# Side-chain replacements in a nanobody against a bacterial sulfurtransferase

The target was a bacterial rhodanese-related sulfurtransferase.

Target sequence: MMTTLTLSSDELVRRAKARIESLTAEDAVALLDDPGTRFVDLRDVRELQREGTVPGALHCPRGMLEFWVDPDSPYHKEAFDTGQRFVLFCALGHRSALATQQLVEMGFGPVCDIEGGFKAWREAGGAVDKKD

Starting nanobody, numbered sequentially along the chain: QVQLVESGGGMVQPGGSLRLSCAASGFTFEDYSMSWVRRAPGKGPEWVSDIIAKSGRMYYADSVKGRFTISRDNAKNTLYLQMNSLKPEDTALYYCVKLASVTKSMNGSWGQGTQVTVSS

A model of the two together, with the target as the first chain:
Amino acid sequence: MMTTLTLSSDELVRRAKARIESLTAEDAVALLDDPGTRFVDLRDVRELQREGTVPGALHCPRGMLEFWVDPDSPYHKEAFDTGQRFVLFCALGHRSALATQQLVEMGFGPVCDIEGGFKAWREAGGAVDKKD
Amino acid sequence: QVQLVESGGGMVQPGGSLRLSCAASGFTFEDYSMSWVRRAPGKGPEWVSDIIAKSGRMYYADSVKGRFTISRDNAKNTLYLQMNSLKPEDTALYYCVKLASVTKSMNGSWGQGTQVTVSS
Repeated sequence: MMTTLTLSSDELVRRAKARIESLTAEDAVALLDDPGTRFVDLRDVRELQREGTVPGALHCPRGMLEFWVDPDSPYHKEAFDTGQRFVLFCALGHRSALATQQLVEMGFGPVCDIEGGFKAWREAGGAVDKKD
Repeated sequence: QVQLVESGGGMVQPGGSLRLSCAASGFTFEDYSMSWVRRAPGKGPEWVSDIIAKSGRMYYADSVKGRFTISRDNAKNTLYLQMNSLKPEDTALYYCVKLASVTKSMNGSWGQGTQVTVSS
């Protein structure tokens, strides 16, 4: 017997996208060296190793994000204690949409994501920092 | 060679308005996205607004959305920030920033800043 969900992952993503701000990949590429912008890579470390990442991006595993941004969490990271705009991304823009929605609900900001994720970033000609 | 000169700052009471200008020279202004960034005392840079050269889209921090308007006049090589309904929290040194699609050099891409002070 297959589990019947009352709410699909596609519908969760659709709802998240309706409540968040997303940058087109072209606009995100234009912001690469903006001192007021911090890119956050939510992908697994092996994705970064295979494909590289956005130069200067903070790597924050999706599963830790809420705890890293929360100043009352014992896992808090000071990298999130700036007035920068945090631009989250994953491979295709689905994980990052859900993550951005969650941070908005927590009152964290400014935060947005990249529509189409790292794939769209590459297609727009964005710089890539390769890992060994 | 790149020069960015901000002006239009000053002291205003809460609820007041100011218009900042940034005169740009030494590059083809219309080809570059531009940003306003501010620094309050003892804080790092805080993003305020962008205007994207290719798309023309404008983005704002939530703290200024609805109160501030970024614009540019490419014929005059000038970037603007119209600031309405100013609050004490807006007190900061405001910088005009030339955004680059290539290098990470921040030293040649900032102006000297213009001070905005909002107090009664």

Every structure and binding effect described here was predicted by computation rather than measured.

## Step 1: I52V

I52V in the binder's CDR2 was expected to lower affinity for the target sharply. The isoleucine had packed against D27 and A30 in a target helix, whereas the valine variant could not be placed with confidence. Valine is one carbon shorter, so it may have lacked the reach to fill this space. The starting design remained the running best.

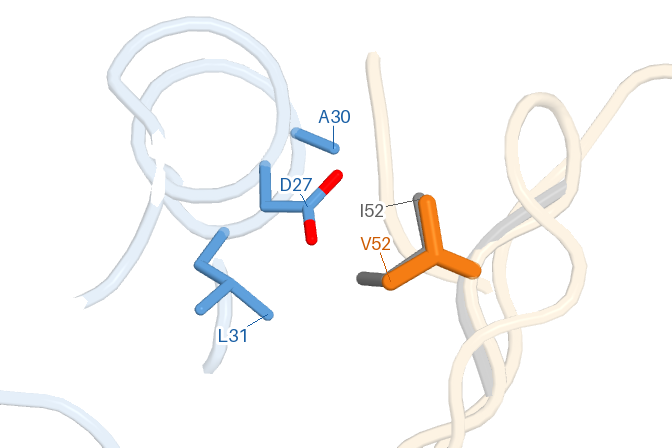
I52V laid onto the earlier pose, with the old side chain gray, the new one orange, and target D27, A30 and L31 blue. Dashes in these pictures mark polar contacts in a single prediction; the text follows the consensus of the predictions, so the two can differ.

## Step 2: A100G

Against the target, the A100G variant was predicted to perform better than the running best. In CDR3, alanine had only grazed target A30 and D33, while glycine made a backbone hydrogen bond to D33. Removing the methyl group probably let the main chain approach this target loop more comfortably. A100G was carried forward.

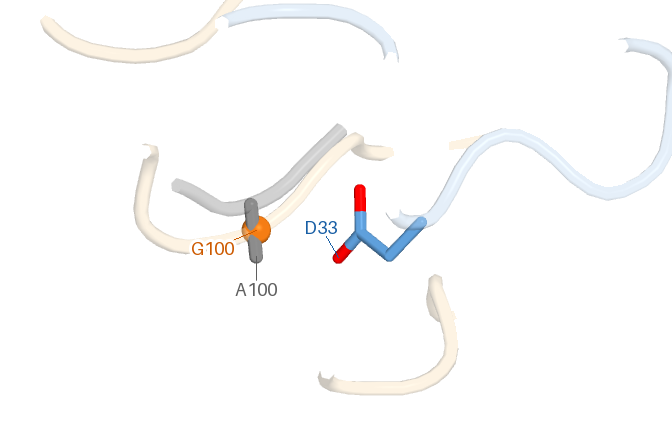
A100G beside target D33.

## Step 3: L99I

After L99I, the binder showed a computed gain in affinity over the running best. This CDR3 leucine had rested against target D34, and isoleucine kept that contact while also reaching target L31. Elsewhere, binder I52 lost its packing with target A30, and G100 lost its hydrogen bond to target D33. Isoleucine branches closer to the backbone, and that shape may have fitted well enough to outweigh the losses. L99I joined A100G in the running best.

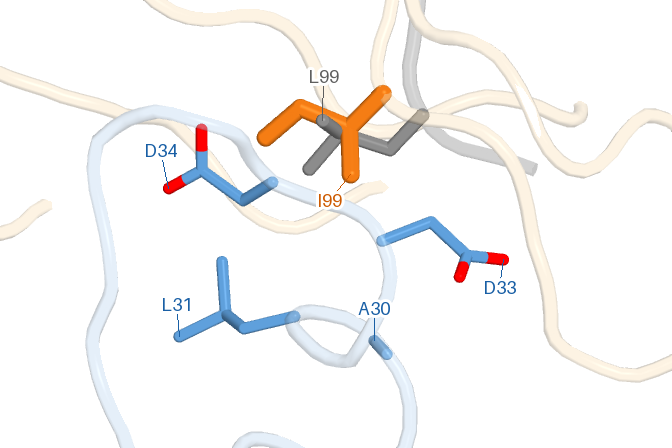
L99I with target A30, L31, D33 and D34.

## Step 4: S55H

For S55H, the prediction was greatly weakened binding relative to the running best. The CDR2 serine had formed a hydrogen bond with target D27, but histidine found no lasting contact. Although histidine can also donate a hydrogen bond, its ring probably could not sit where the small hydroxyl had. Serine was retained.

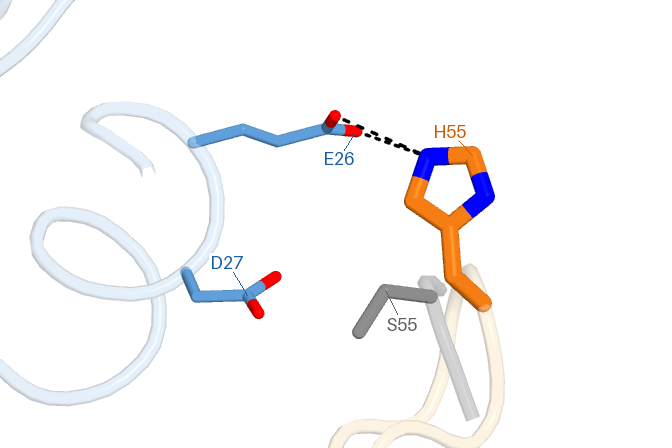
S55H near target E26 and D27.

## Step 5: D50R

The binder bearing D50R was predicted to engage the target far less tightly than the running best did. In CDR2, D50 had formed a salt bridge with target R85 while lying close to the like charge of target D34. Reversing the charge might have relieved that repulsion, but the variant had no reliable pose. Replacing the salt bridge with two neighboring positive charges was the likely cost, and aspartate stayed.

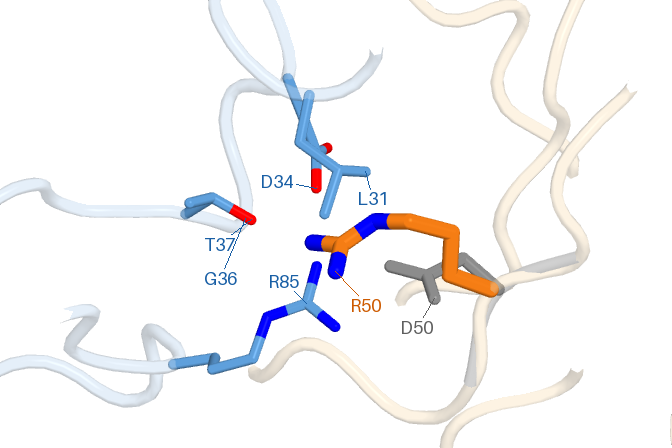
D50R laid onto the earlier pose, with target L31, D34, G36, T37 and R85.

## Step 6: I99M

With I99M, modelled binding came out much weaker than for the running best. The CDR3 isoleucine had packed against target L31 and D34, and with methionine no convincing complex emerged. Both residues are hydrophobic, which suggested that a compact, branched shape mattered more than nonpolar character alone. Isoleucine was kept.

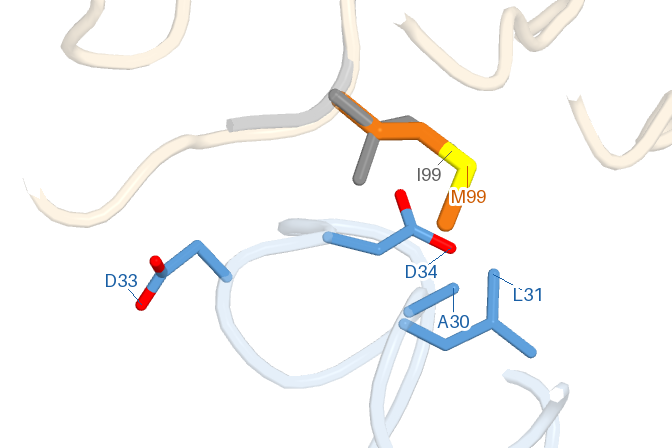
I99M laid onto the earlier pose, with target A30, L31, D33 and D34.

## Step 7: S55Y

S55Y in the binder was expected to lower affinity substantially. Tyrosine gave up serine's hydrogen bond to target D27 and made no persistent contact of its own. Nearby, binder R57 gained packing against D27 but lost its hydrogen bond to target T24. As with histidine, a ring seemed poorly suited to this CDR2 site, and the replacement was dropped.

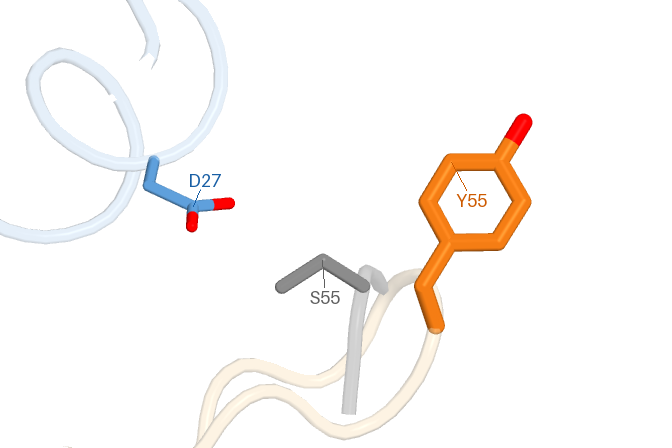
S55Y beside target D27.

## Step 8: G100Y

Against the target, the G100Y variant performed far worse than the running best in the calculations. Glycine had by now only brushed target D33, yet tyrosine left the binder's placement uncertain. Together with the earlier alanine comparison, this suggested that CDR3 needed either clearance or backbone freedom here. Glycine stayed.

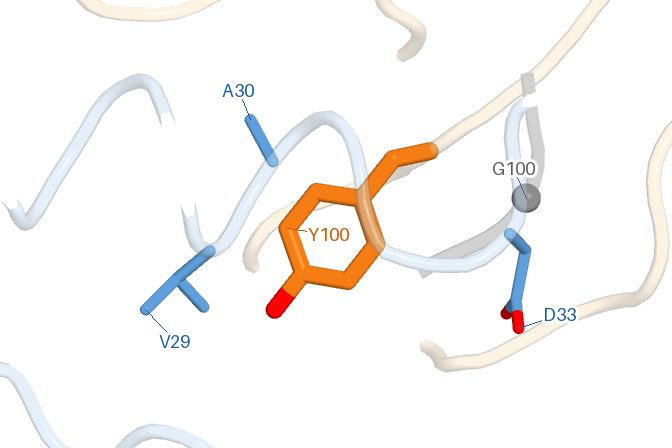
G100Y with target V29, A30 and D33.

## Step 9: I52R

After I52R, the binder showed a large predicted loss in affinity relative to the running best. I52 had been lying against target D27 and L31, and the arginine variant yielded no dependable pose. A positive charge might seem a good match for D27, but the valine and arginine results together pointed to a need for nonpolar bulk of a particular size. CDR2 kept its isoleucine.

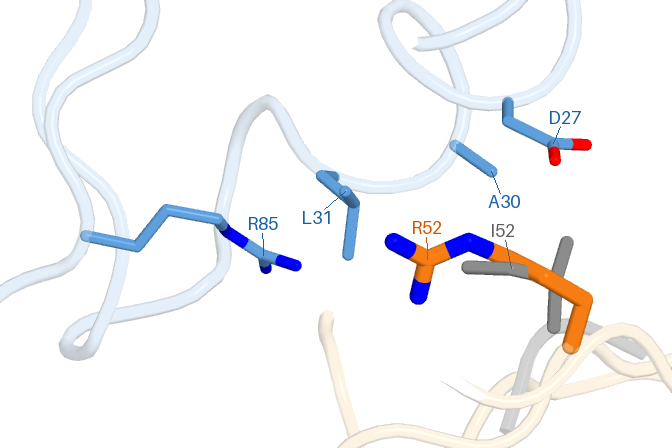
I52R laid onto the earlier pose, with target D27, A30, L31 and R85.

## Step 10: R57Y

For R57Y, the computed verdict was severely weakened binding relative to the running best. This CDR2 arginine had supplied a hydrogen bond to target T24 and a salt bridge to target D27. With tyrosine, the complex could not be modelled confidently, plausibly because a neutral ring could not reproduce that charged, polar network. Arginine was retained.

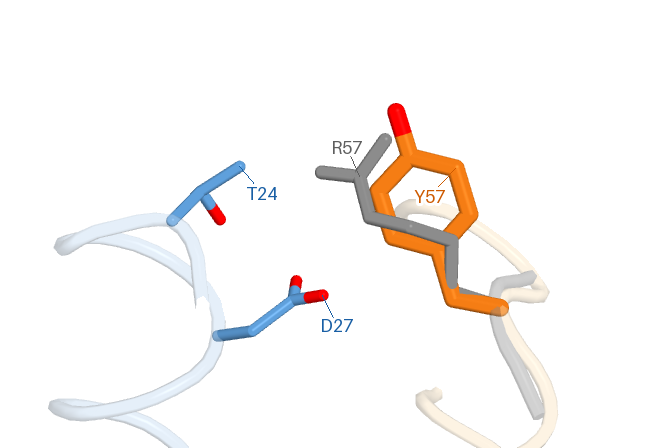
R57Y laid onto the earlier pose, with target T24 and D27.

## Step 11: G100R

The binder bearing G100R was expected to engage the target less tightly than the running best did. Where glycine had lightly touched target D33, arginine skimmed target A30, L32 and D33 without forming a salt bridge. The penalty was smaller than for tyrosine, perhaps because a flexible chain is easier to accommodate than a rigid ring. Glycine was again kept.

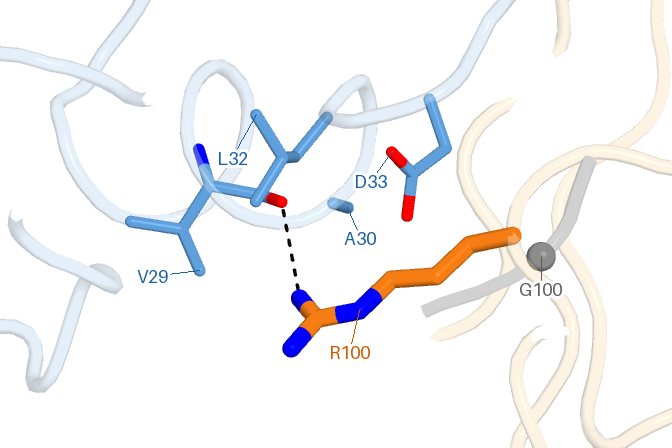
G100R with target V29, A30, L32 and D33.

## Step 12: M106G

With M106G, predicted binding came out about equal to the running best. The CDR3 methionine had held no stable contact with the target. Glycine came just within reach of target D33, and binder W47 gained packing against target Q84, without evident benefit. The methionine side chain appeared to contribute little to binding, but the replacement was not adopted.

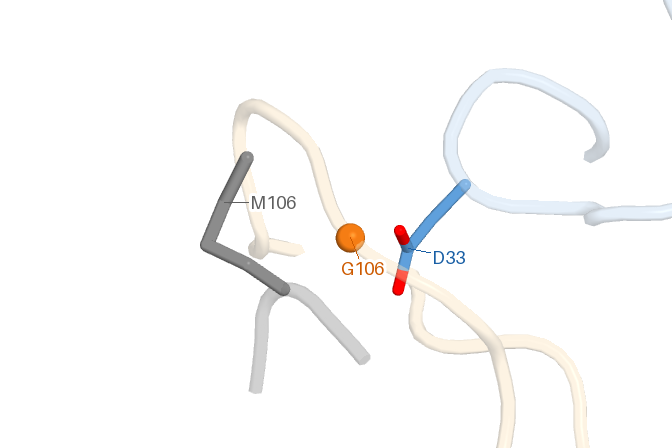
M106G near target D33, with the old binder laid onto the new pose.

## Step 13: R57K

R57K in the binder was expected to lower affinity steeply. Lysine preserved the positive charge but only grazed target D27, losing the salt bridge as well as the hydrogen bond to target T24. Read alongside R57Y, this implied that the site depended on arginine's reach and its broad, hydrogen-bonding guanidinium group. R57 stayed.

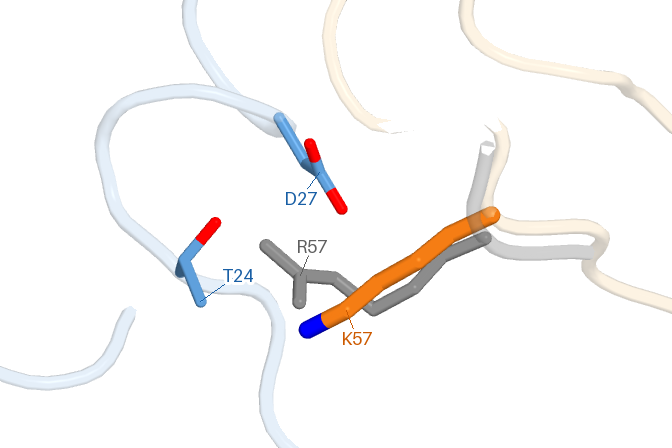
R57K with target T24 and D27.

## Step 14: S105D

Against the target, the S105D variant was computed to perform on par with the running best. Neither serine nor aspartate made sustained contact from this CDR3 position, so the added charge probably lay too far from the target to matter. The running best was unchanged.

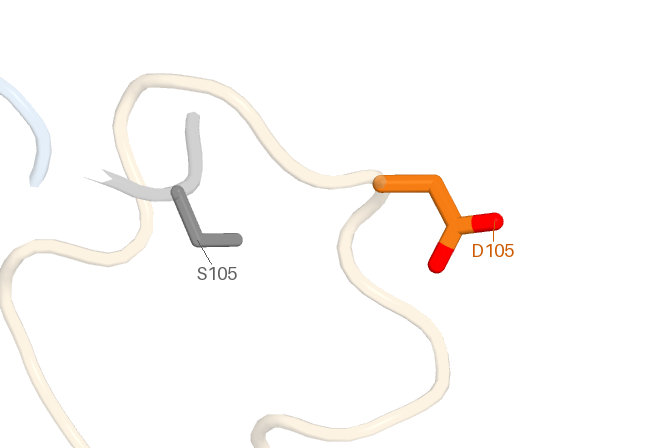
S105D with the old binder laid onto the new pose and no target residue close enough to draw.

## Step 15: S55K

After S55K, the binder showed a large loss in modelled affinity relative to the running best. Serine's hydrogen bond to target D27 disappeared, and lysine settled on no target partner despite its complementary charge. Histidine, tyrosine and lysine are all considerably larger than serine, so size was the simplest shared explanation. Serine remained.

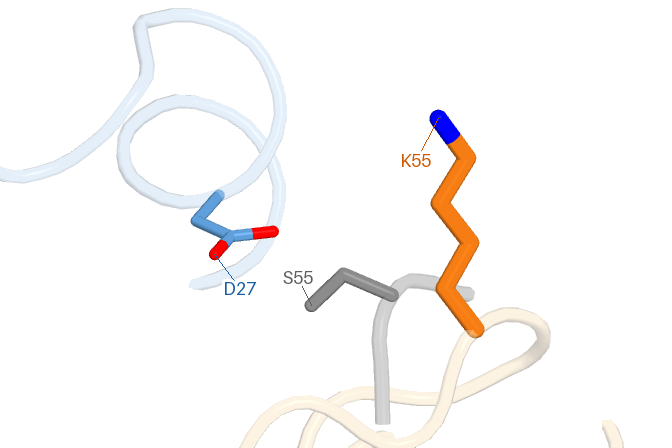
S55K beside target D27.

## Step 16: S101D

For S101D, the prediction was improved binding relative to the running best. Serine and aspartate alike made only glancing contact with target D33 from CDR3, and binder I99 lost its packing against target L31. These contacts did not explain the gain, particularly as the replacement put one acidic residue near another. S101D was carried forward.

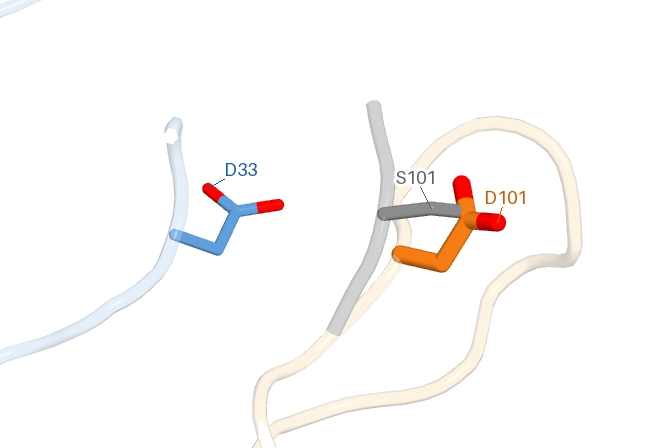
S101D beside target D33.

## Step 17: S35E

The binder bearing S35E was predicted to engage the target much less tightly than the running best did. The CDR1 serine had made only marginal contact with target D34, and the glutamate variant had no trustworthy pose. A longer, negative side chain may have crowded the interface or repelled D34. The replacement was set aside.

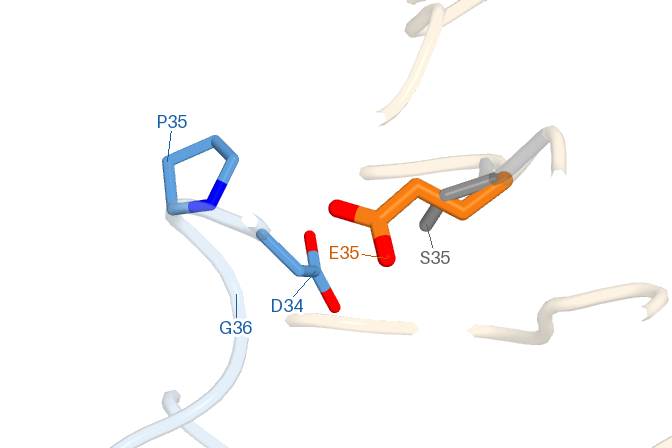
S35E laid onto the earlier pose, with target D34, P35 and G36.

## The design with A100G, L99I and S101D

The best design overall combined these CDR3 replacements and was predicted to bind far better than the starting nanobody, in a confidently modelled complex.

Final sequence: QVQLVESGGGMVQPGGSLRLSCAASGFTFEDYSMSWVRRAPGKGPEWVSDIIAKSGRMYYADSVKGRFTISRDNAKNTLYLQMNSLKPEDTALYYCVKIGDVTKSMNGSWGQGTQVTVSS

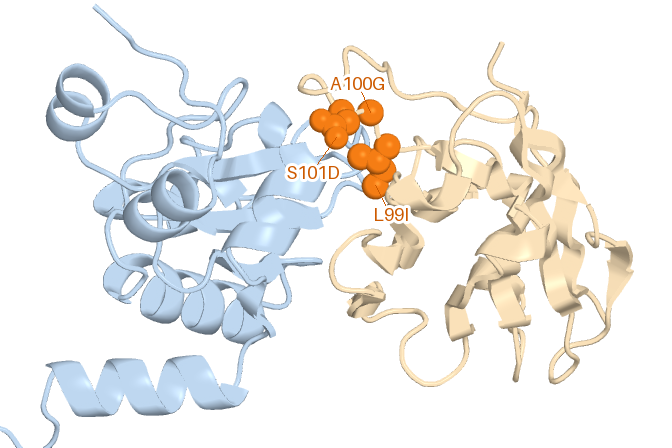
The whole final complex, with the target pale blue, the binder pale orange and the side chains that differ from the start as orange spheres.

The predictions favored a CDR2 closely matched to target D27 and its neighbors. That meant a small hydrogen-bonding serine at binder position 55, arginine at 57 to reach target T24 and D27, and isoleucine at 52 against target D27 and L31. They also favored keeping the acidic D50 opposite target R85.

Other binder residues supported the modelled interface but were never varied. Y59 packed against target L23 and D27 and hydrogen-bonded to the latter. In the framework, W47 lay against target G36, R85 and P110 and shared a backbone hydrogen bond with target G83, while K65 formed a salt bridge with target E21. V97 and W110 rested on target P35, and V102 made a backbone hydrogen bond to target D33.

Along the target loop containing D33 and D34, the predictions favored branched isoleucine at binder position 99, glycine at 100 and, for unclear reasons, aspartate at 101. Positions 105 and 106 tolerated the replacements tried. The predictions argued against larger side chains at 55 or 100, methionine at 99, glutamate at 35, and adding positive charge merely because acidic target residues lay nearby. Even the conservative I52V and R57K were strongly disfavored, suggesting that this surface called for a particular length and shape as well as suitable chemistry.